The surface this binder covered was an exposed strand edge and, beside it, a patch rich in tryptophans and other hydrophobic side chains, bordered by charged residues. It belongs to a bacterial lipocalin-like domain-containing protein.

The target sequence: MTHKLFILFCLFTLACTTTPEERPAIEGTWSLDAFSWSGPDTVIVVEPAQPGIFIFDEAGYSIQWSPIREPRTPFGNLSQPTDEEIIAGFRSVIFNAGNVSYTDSTLNTTARIAKVPGFEGGQQFYEYSISDEDVLTLSMVDETYPNGDKPDWAGKWVTTYTLKRLE

We began with a 66-residue minibinder: ETKIRIEFKGNTVEYSWKELKELAENGSDEELEQFAKELRKALGKSLSKKQAMNIVRILKYKLRRF

Here is the predicted structure of the unmutated complex.
């Protein structure tokens, strides 16, 4: 009598189901609604802000916004601005992009390209929170110039951005 | 229309940018001091003259975070 041992190999398809990891909440595209400056007892809020887009991803960041309190004045001819229009245009927009790192509550940037020539390599240090309604509150709590020096405002006035998720 | 809201120790005032633009961009020292007095009336007398002038300077300051 030959015992046929039928070993049923459960081919356990360890389907490495790479369950898509939930994307960190800070990642994505954010629209600027307002910004503020805060001192010890004082808050100055600008609302609504002019248009602004902040983008955070594991590959990098990109920030573009306008600090002015009214719509930008269009160039008379978009391809042939005057020198005065160029200067006003330059002053009306802030941008930088580069490398980013973040935790659940902090976000740090190193600029690879910036509006101001010579700020490349500068770092900005943020604290943030995201509400249940997808409102991002992002506060610049420190900044260093590329040479490691700090601006005069460091630690005295905090700039805070209020943003809403776009997608 | 952009609003500028100023809060100090629970007291709040709000201006349109249209109301502040000429003062912030072209205001004389006398006009800026008069506005600081108006801020102290609206935000409370615990706001010192120096603190009121600091708010006025922030409104006048061109942002250079570029």
């Amino acid at each position: 009598m030959t015992h046929k041992l039928f070993i049923l190999f459960c081919l356990f398809t360890l389907a490495c189901t790479t369950t898509p990891e939930e994307r960190p909440a800070i990642e994505g595209t954010w629209s600027l609604d307002a910004f503020s400056w805060s001192g010890p007892d004082t808050v100055i809020v600008v609302e609504p802000a002019q248009p602004g887009i902040f983008i955070f991803d594991e590959a990098g960041y990109s920030i573009q916004w306008s600090p002015i309190r009214e719509p930008r004045t269009p160039f008379g001819n978009l391809s042939q601005p005057t020198d005065e229009e160029i200067i006003a245009g330059f002053r009306s927009v802030i941008f930088n992009a580069g490398n980013v790192s973040y935790t659940d509550s902090t976000l740090n940037t190193t600029a690879r390209i910036a509006k101001v020539p010579g700020f490349e390599g500068g770092q900005q240090f943020y604290e943030y929170s995201i509400s249940d309604e997808d409102v991002l509150t992002l506060s610049m709590v420190d900044e260093t110039y590329p040479n490691g020096d700090k601006p005069d405002w460091a630690g005295k006035w905090v700039t805070t951005y209020t943003l809403k998720r776009l997608e | 229309e952009t609003k500028i809201r100023i809060e100090f120790k629970g007291n709040t005032v709000e201006y349109s940018w249209k109301e502040l633009k000429e003062l912030a961009e072209n205001g004389s020292d006398e006009e800026l001091e008069q506005f600081a007095k108006e801020l102290r009336k609206a935000l409370g007398k615990s706001l010192s003259k120096k603190q009121a002038m600091n708010i006025v300077r922030i409104l006048k300051y061109k942002l250079r975070r570029f």

All the structures and binding effects here were predicted from computer models, and none was measured. In the starting model, the binder's first strand paired with the target's backbone at Val43, Val45 and Glu47. Its first helix lay against the target's Arg69 and Glu70, and its third helix against Trp37, Ile44, Trp153 and Trp157.

## Step 1: E25D

Our model estimated that E25D boosted binding. Glu25, in the binder's first helix, had sat near the target's Glu70, and the shorter aspartate made no steady contact, which probably eased the repulsion. The binder also shifted. Its Trp17 gained packing against the target's Val46, Pro67 and Ile68, while its Thr2 came off Arg69, Ile4 came off Val46, and Lys9 lost a backbone hydrogen bond to Asp41. This design became the current lead.

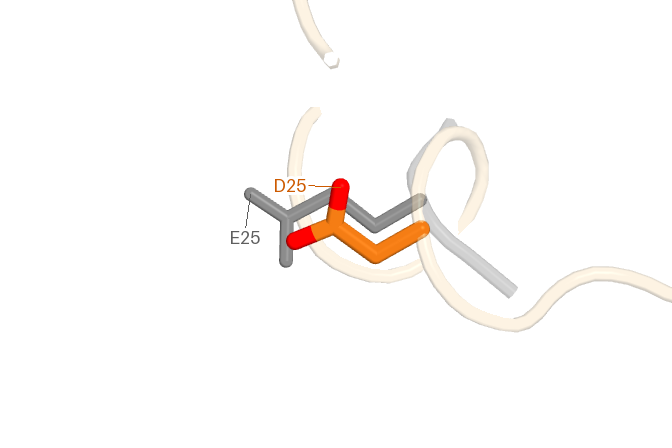
E25D, with the old binder overlaid on the new pose, the old side chain gray and the new one orange; target residues, blue in these close-ups, are too distant to appear. Only one of the repeated predictions is pictured each time, with dashes for its possible hydrogen bonds; the description keeps to bonds found in a majority of the models.

## Step 2: T2Y and R65W

The variant with T2Y and R65W was judged likely to bind far less avidly than the current lead. Thr2, just before the binder's first strand, had hydrogen-bonded to the target's Pro48, Arg69 and Glu70; tyrosine merely rested on Pro48 and Arg69. In the binder's third helix, R65W traded a backbone hydrogen bond to the target's Lys115 for packing on Lys115 and Val116. Either loss of hydrogen bonding could have been responsible.

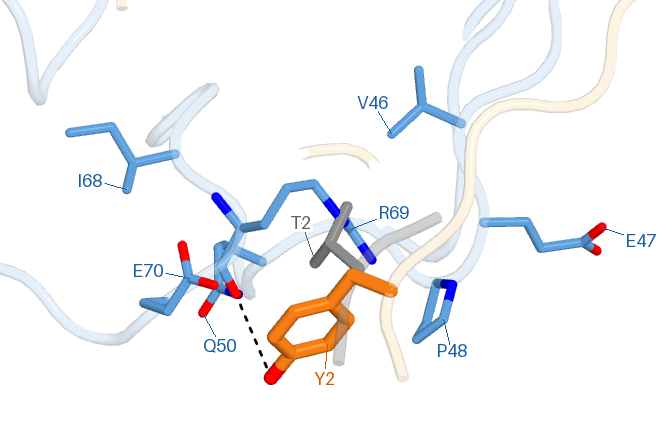
T2Y beside the target's Pro48, Ile68, Arg69 and Glu70.

## Step 3: I58F and F66D

In our computational screen, I58F with F66D was predicted to weaken binding sharply. In the binder's third helix, phenylalanine at 58 kept the contact with the target's Trp157 and added Trp37 and Ile44. But the binder's last residue, Phe66, had nestled among the target's Trp37, Trp65, Pro67 and Ile94, and aspartate touched only Arg91. A charge is costly to bury in such a pocket, making F66D the likelier culprit, though the two changes came together.

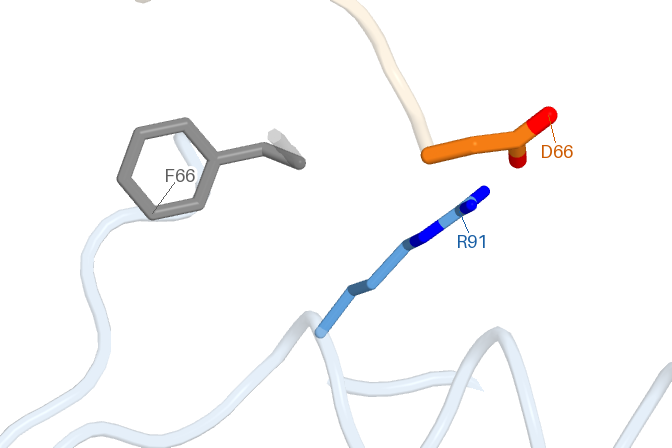
F66D and the target's Arg91, with the old binder overlaid on the new pose.

## Step 4: K62R

We estimated that K62R greatly diminished binding. Lys62, in the binder's third helix, lay against the target's Trp37. Arginine kept that contact but brought its positive charge near the target's Arg69, a plausible source of repulsion. The binder slid back toward its starting arrangement, and its Trp17 left the target's Val46, Pro67 and Ile68.

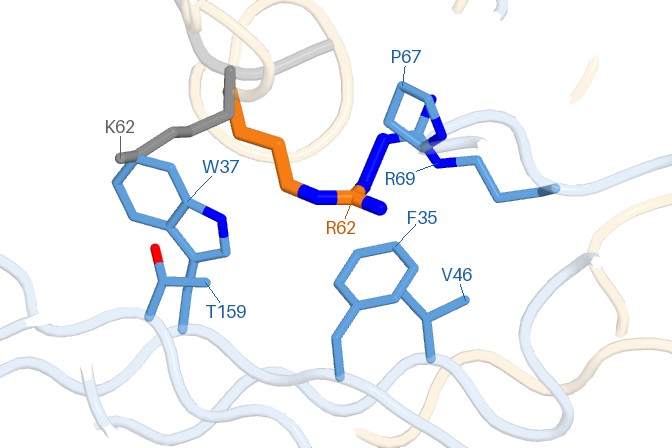
K62R with the target's Trp37, Pro67 and Arg69.

## Step 5: E1R and F66M

The variant carrying E1R and F66M was expected to bind much less avidly than the current lead. The binder's Glu1 had only grazed the target's Pro48 and Glu70, whereas its Phe66 had occupied the hydrophobic pocket. With both ends altered, no reliable binding arrangement emerged, leaving no new contacts to interpret.

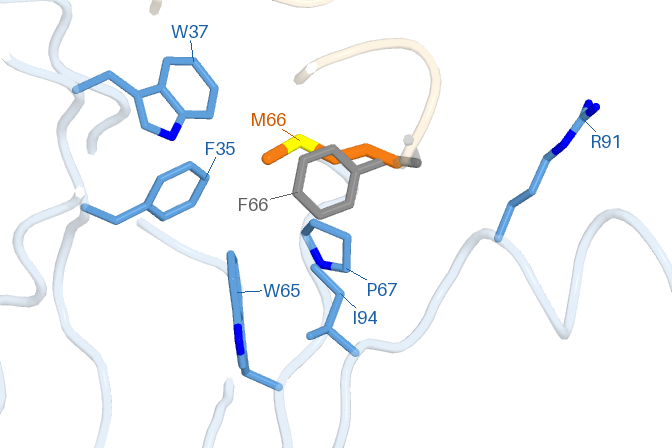
F66M with the target's Trp37, Trp65, Pro67 and Ile94.

## Step 6: F66M

On its own, F66M was predicted to weaken binding. Methionine kept all of phenylalanine's pocket contacts and even reached the target's Phe35. A flexible chain may simply suit these aromatic walls less well than a flat, rigid ring. The loss was milder than in the previous step, suggesting that E1R had added to the damage there.

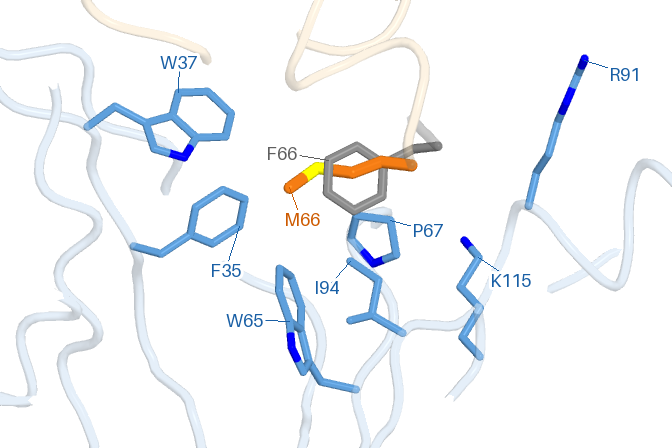
F66M among the target's Phe35, Trp37, Trp65, Pro67 and Ile94.

## Step 7: I4H

Our model estimated that I4H severely diminished binding. Ile4, in the binder's first strand, had only brushed the target's Ile44, Val45 and Val46, yet with histidine the complex could not be modelled with confidence. Such light contacts don't explain that. Perhaps isoleucine, which favors strands, supported the binder's own structure.

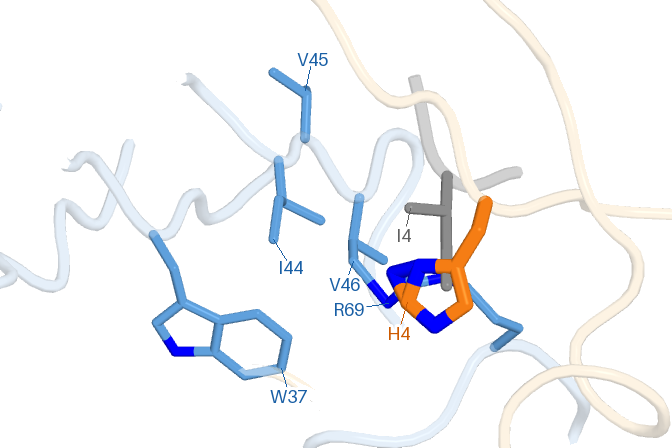
I4H near the target's Ile44, Val45 and Val46.

## Step 8: I6T

The I6T variant, too, was likely to bind far less avidly than the current lead. Ile6, further along the same binder strand, had rested on the target's Ile44, and threonine left the binder's placement uncertain. Threonine is also branched, but it is smaller and polar, so this spot probably needed hydrophobic bulk.

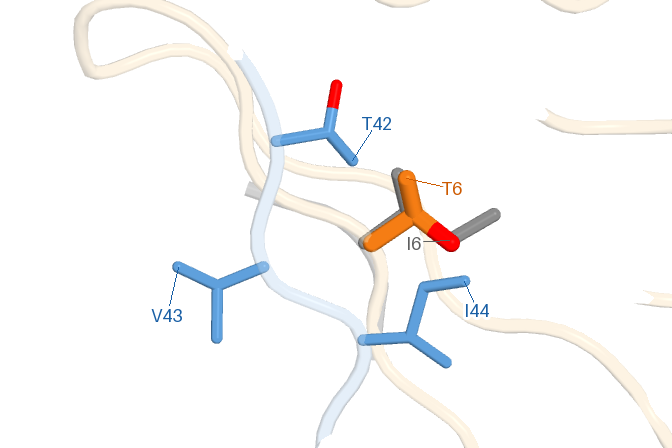
I6T beside the target's Thr42, Val43 and Ile44.

## Step 9: F66H

In our screen, F66H was predicted to weaken binding greatly. Histidine left the pocket for the target's Val116, Phe119 and Glu143, forming a hydrogen bond to the last. The binder's Trp17 again lost its hydrophobic partners. A ring was apparently not enough if that ring was polar.

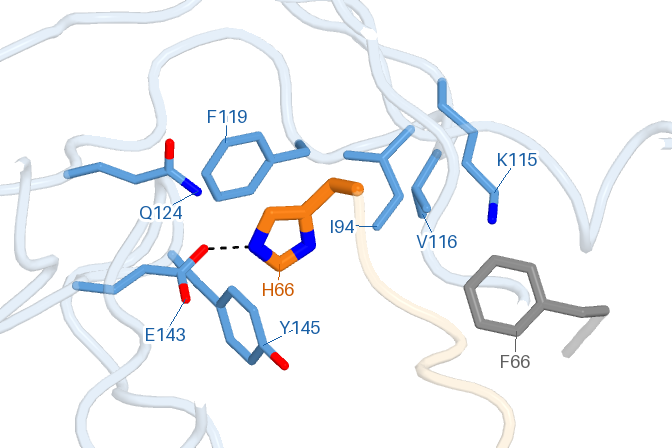
F66H near the target's Val116, Phe119 and Glu143, with the old binder overlaid on the new pose.

## Step 10: K62Q and R65Q

We estimated that K62Q with R65Q left binding about the same. The binder's residue 62 moved from the target's Trp37 to Pro67, and its residue 65 lost the backbone hydrogen bond to Lys115. The pose shifted, with the binder's Trp17 losing packing while Thr2, Ile4 and Glu7 gained some. Neither positive charge seemed essential, but we kept the current lead.

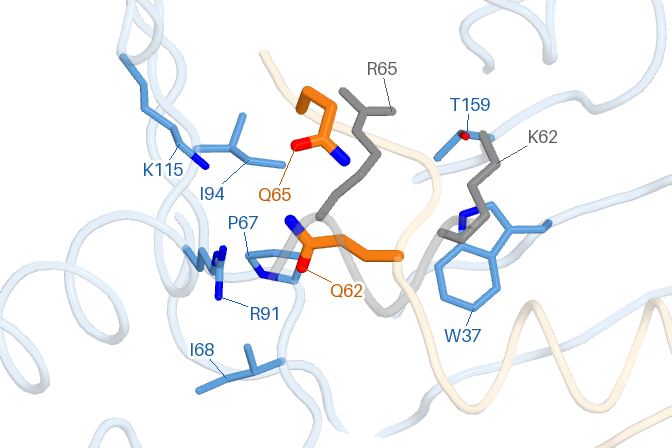
K62Q and R65Q near the target's Trp37, Pro67 and Lys115.

## Step 11: F66Q

The F66Q variant was expected to bind much less avidly than the current lead. Glutamine touched the target's Pro67 and Arg91 but lost Trp37, Trp65 and Ile94, and the binder's Trp17 slipped off its patch. Even without a charge, a polar side chain seemed a poor match for the pocket.

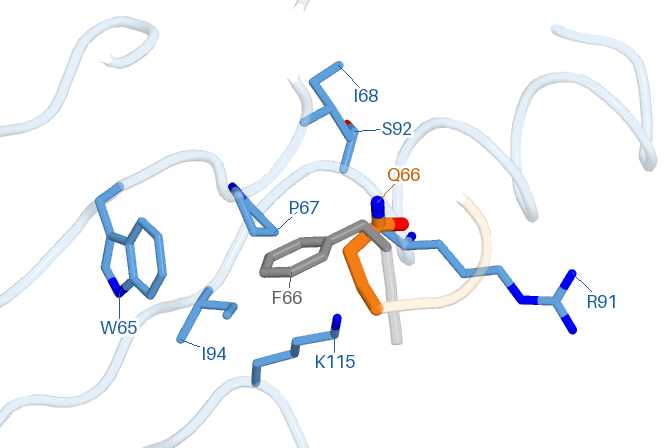
F66Q with the target's Trp65, Pro67, Arg91 and Ile94.

## Step 12: W17F and R65Q

In our computational screen, W17F with R65Q was predicted to strengthen binding. Phenylalanine in the binder's first helix covered the same target residues as tryptophan had: Val46, Pro67 and Ile68. The binder's Gln65 kept the hydrogen bond to the target's Lys115, which depended on backbone rather than side chain, and its Phe66 gained contact with Phe35. The pocket may have been better filled, but neither change can take the credit alone. Both were carried into the new lead.

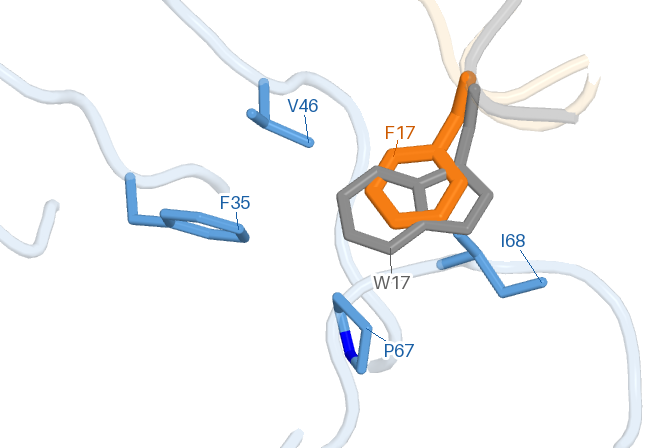
W17F against the target's Phe35, Val46, Pro67 and Ile68.

## Step 13: F66N

Our model estimated that F66N sharply diminished binding. Asparagine abandoned the pocket and just skimmed the target's Val116. At the binder's other end, Thr2 lost hydrogen bonds to the target's Arg69 and Glu70. A small, polar residue apparently could not anchor the binder as phenylalanine had.

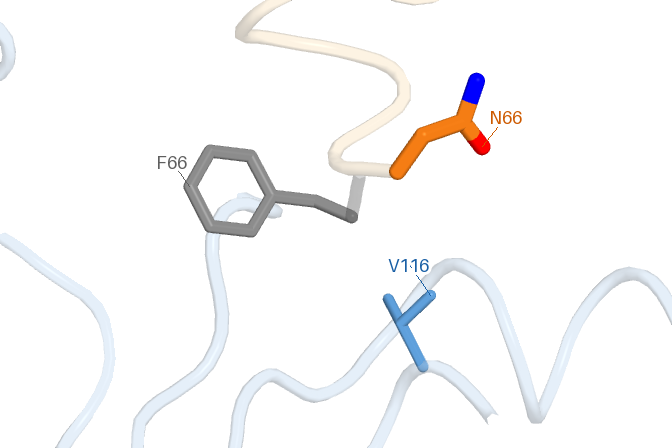
F66N near the target's Val116, with the old binder overlaid on the new pose.

## Step 14: T12S and K62Q

The variant with T12S and K62Q was likely to bind about as well as the current lead. Position 12, in the binder's second strand, made no steady target contact either way. Glutamine at 62 lay on the target's Trp37 as lysine had, so that contact did not seem to need a charge. Neither change was kept.

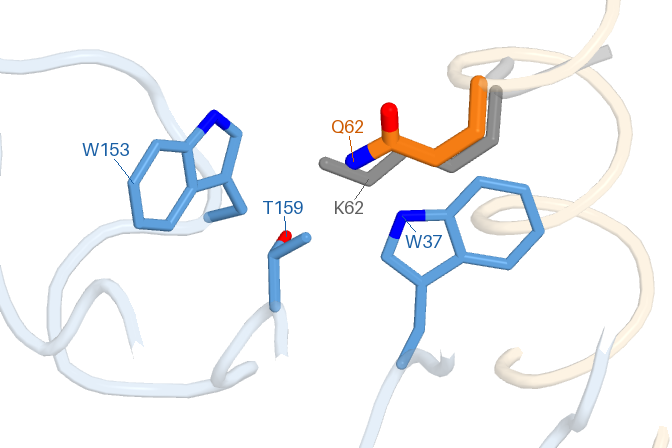
K62Q with the target's Trp37, Trp153 and Thr159.

## Step 15: K62M

K62M was predicted to leave binding essentially unchanged. Methionine, unbranched like lysine but uncharged, stayed on the target's Trp37 and also reached Trp153. The added contact brought no clear benefit, and the lead stood.

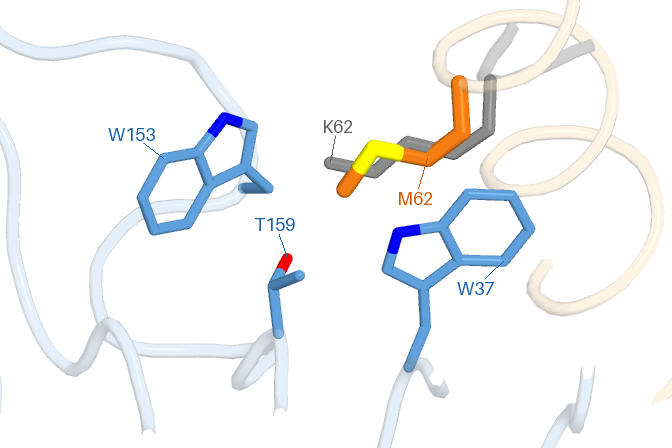
K62M with the target's Trp37, Trp153 and Thr159.

## Step 16: K9R and I58H

We estimated that K9R with I58H made little difference to binding. In the loop after the binder's first strand, lysine had scarcely met the target's Asp41, whereas arginine formed a salt bridge and a backbone hydrogen bond with it. Histidine at 58 added the target's Trp37 and Trp153 to the Trp157 contact. The cost of shedding water from these polar groups may have offset the gains, and we kept neither change.

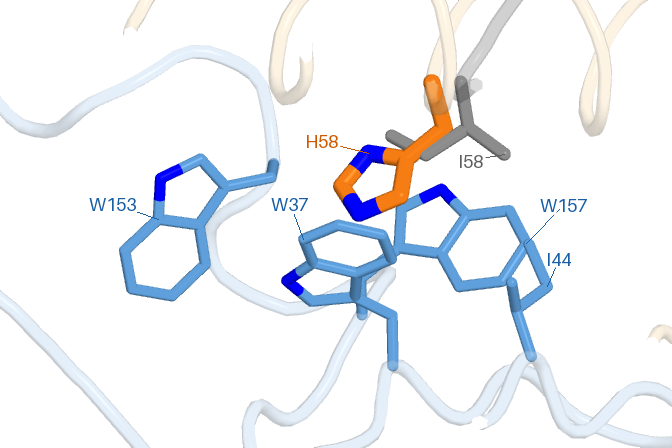
I58H among the target's Trp37, Ile44, Trp153 and Trp157.

## Step 17: F17W and I58F

The variant with F17W and I58F was expected to bind about as well as the current lead. Tryptophan at 17 covered the same patch, and phenylalanine at 58 spread across the target's Trp37, Ile44, Trp153 and Trp157, while the binder's Phe66 lost touch with Phe35. The lead stayed, and this tolerance of I58F pointed further toward F66D as the problem in step 3.

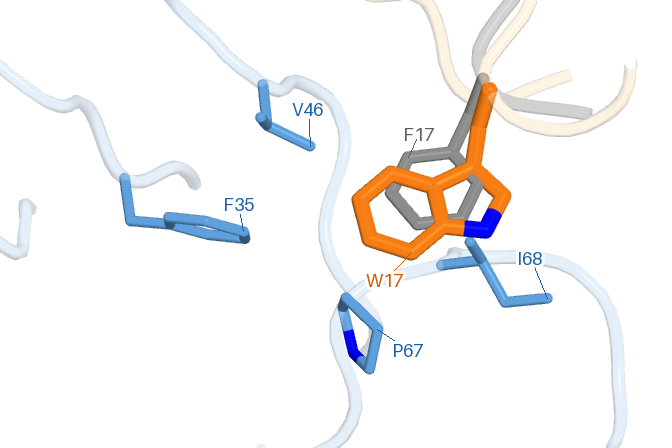
F17W with the target's Phe35, Val46, Pro67 and Ile68.

## What this target wants

The best design overall came from step 12. It carried E25D, W17F and R65Q, and was predicted to bind far better than the starting design.

Its sequence: ETKIRIEFKGNTVEYSFKELKELADNGSDEELEQFAKELRKALGKSLSKKQAMNIVRILKYKLRQF

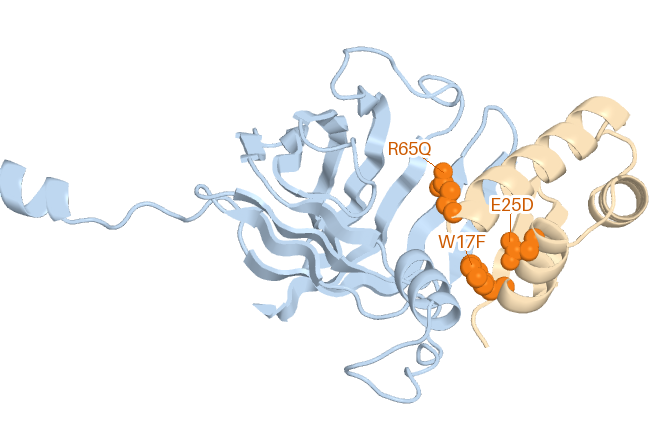
The whole final complex, with the target pale blue, the binder pale orange and the side chains that differ from the start as orange spheres.

The predictions favored a binder strand paired with the target's Val43, Val45 and Glu47, keeping isoleucine at binder positions 4 and 6 and a hydrogen-bonding threonine at 2. On the first helix, they favored an aromatic residue at 17 over the target's Val46, Pro67 and Ile68. At 25 they preferred aspartate, which avoided the target's Glu70 and, in the final model, formed a salt bridge with Arg91.

Most clearly, they favored phenylalanine at binder position 66, in the pocket formed by the target's Phe35, Trp37, Trp65, Pro67 and Ile94. Binder positions 58, 62 and 65 were more forgiving, though extra contacts with the target's tryptophans brought no evident gain. The predictions argued against polar replacements at 4 and 6, arginine at 62 near the target's Arg69, and any polar or charged side chain at 66, where even methionine fell short.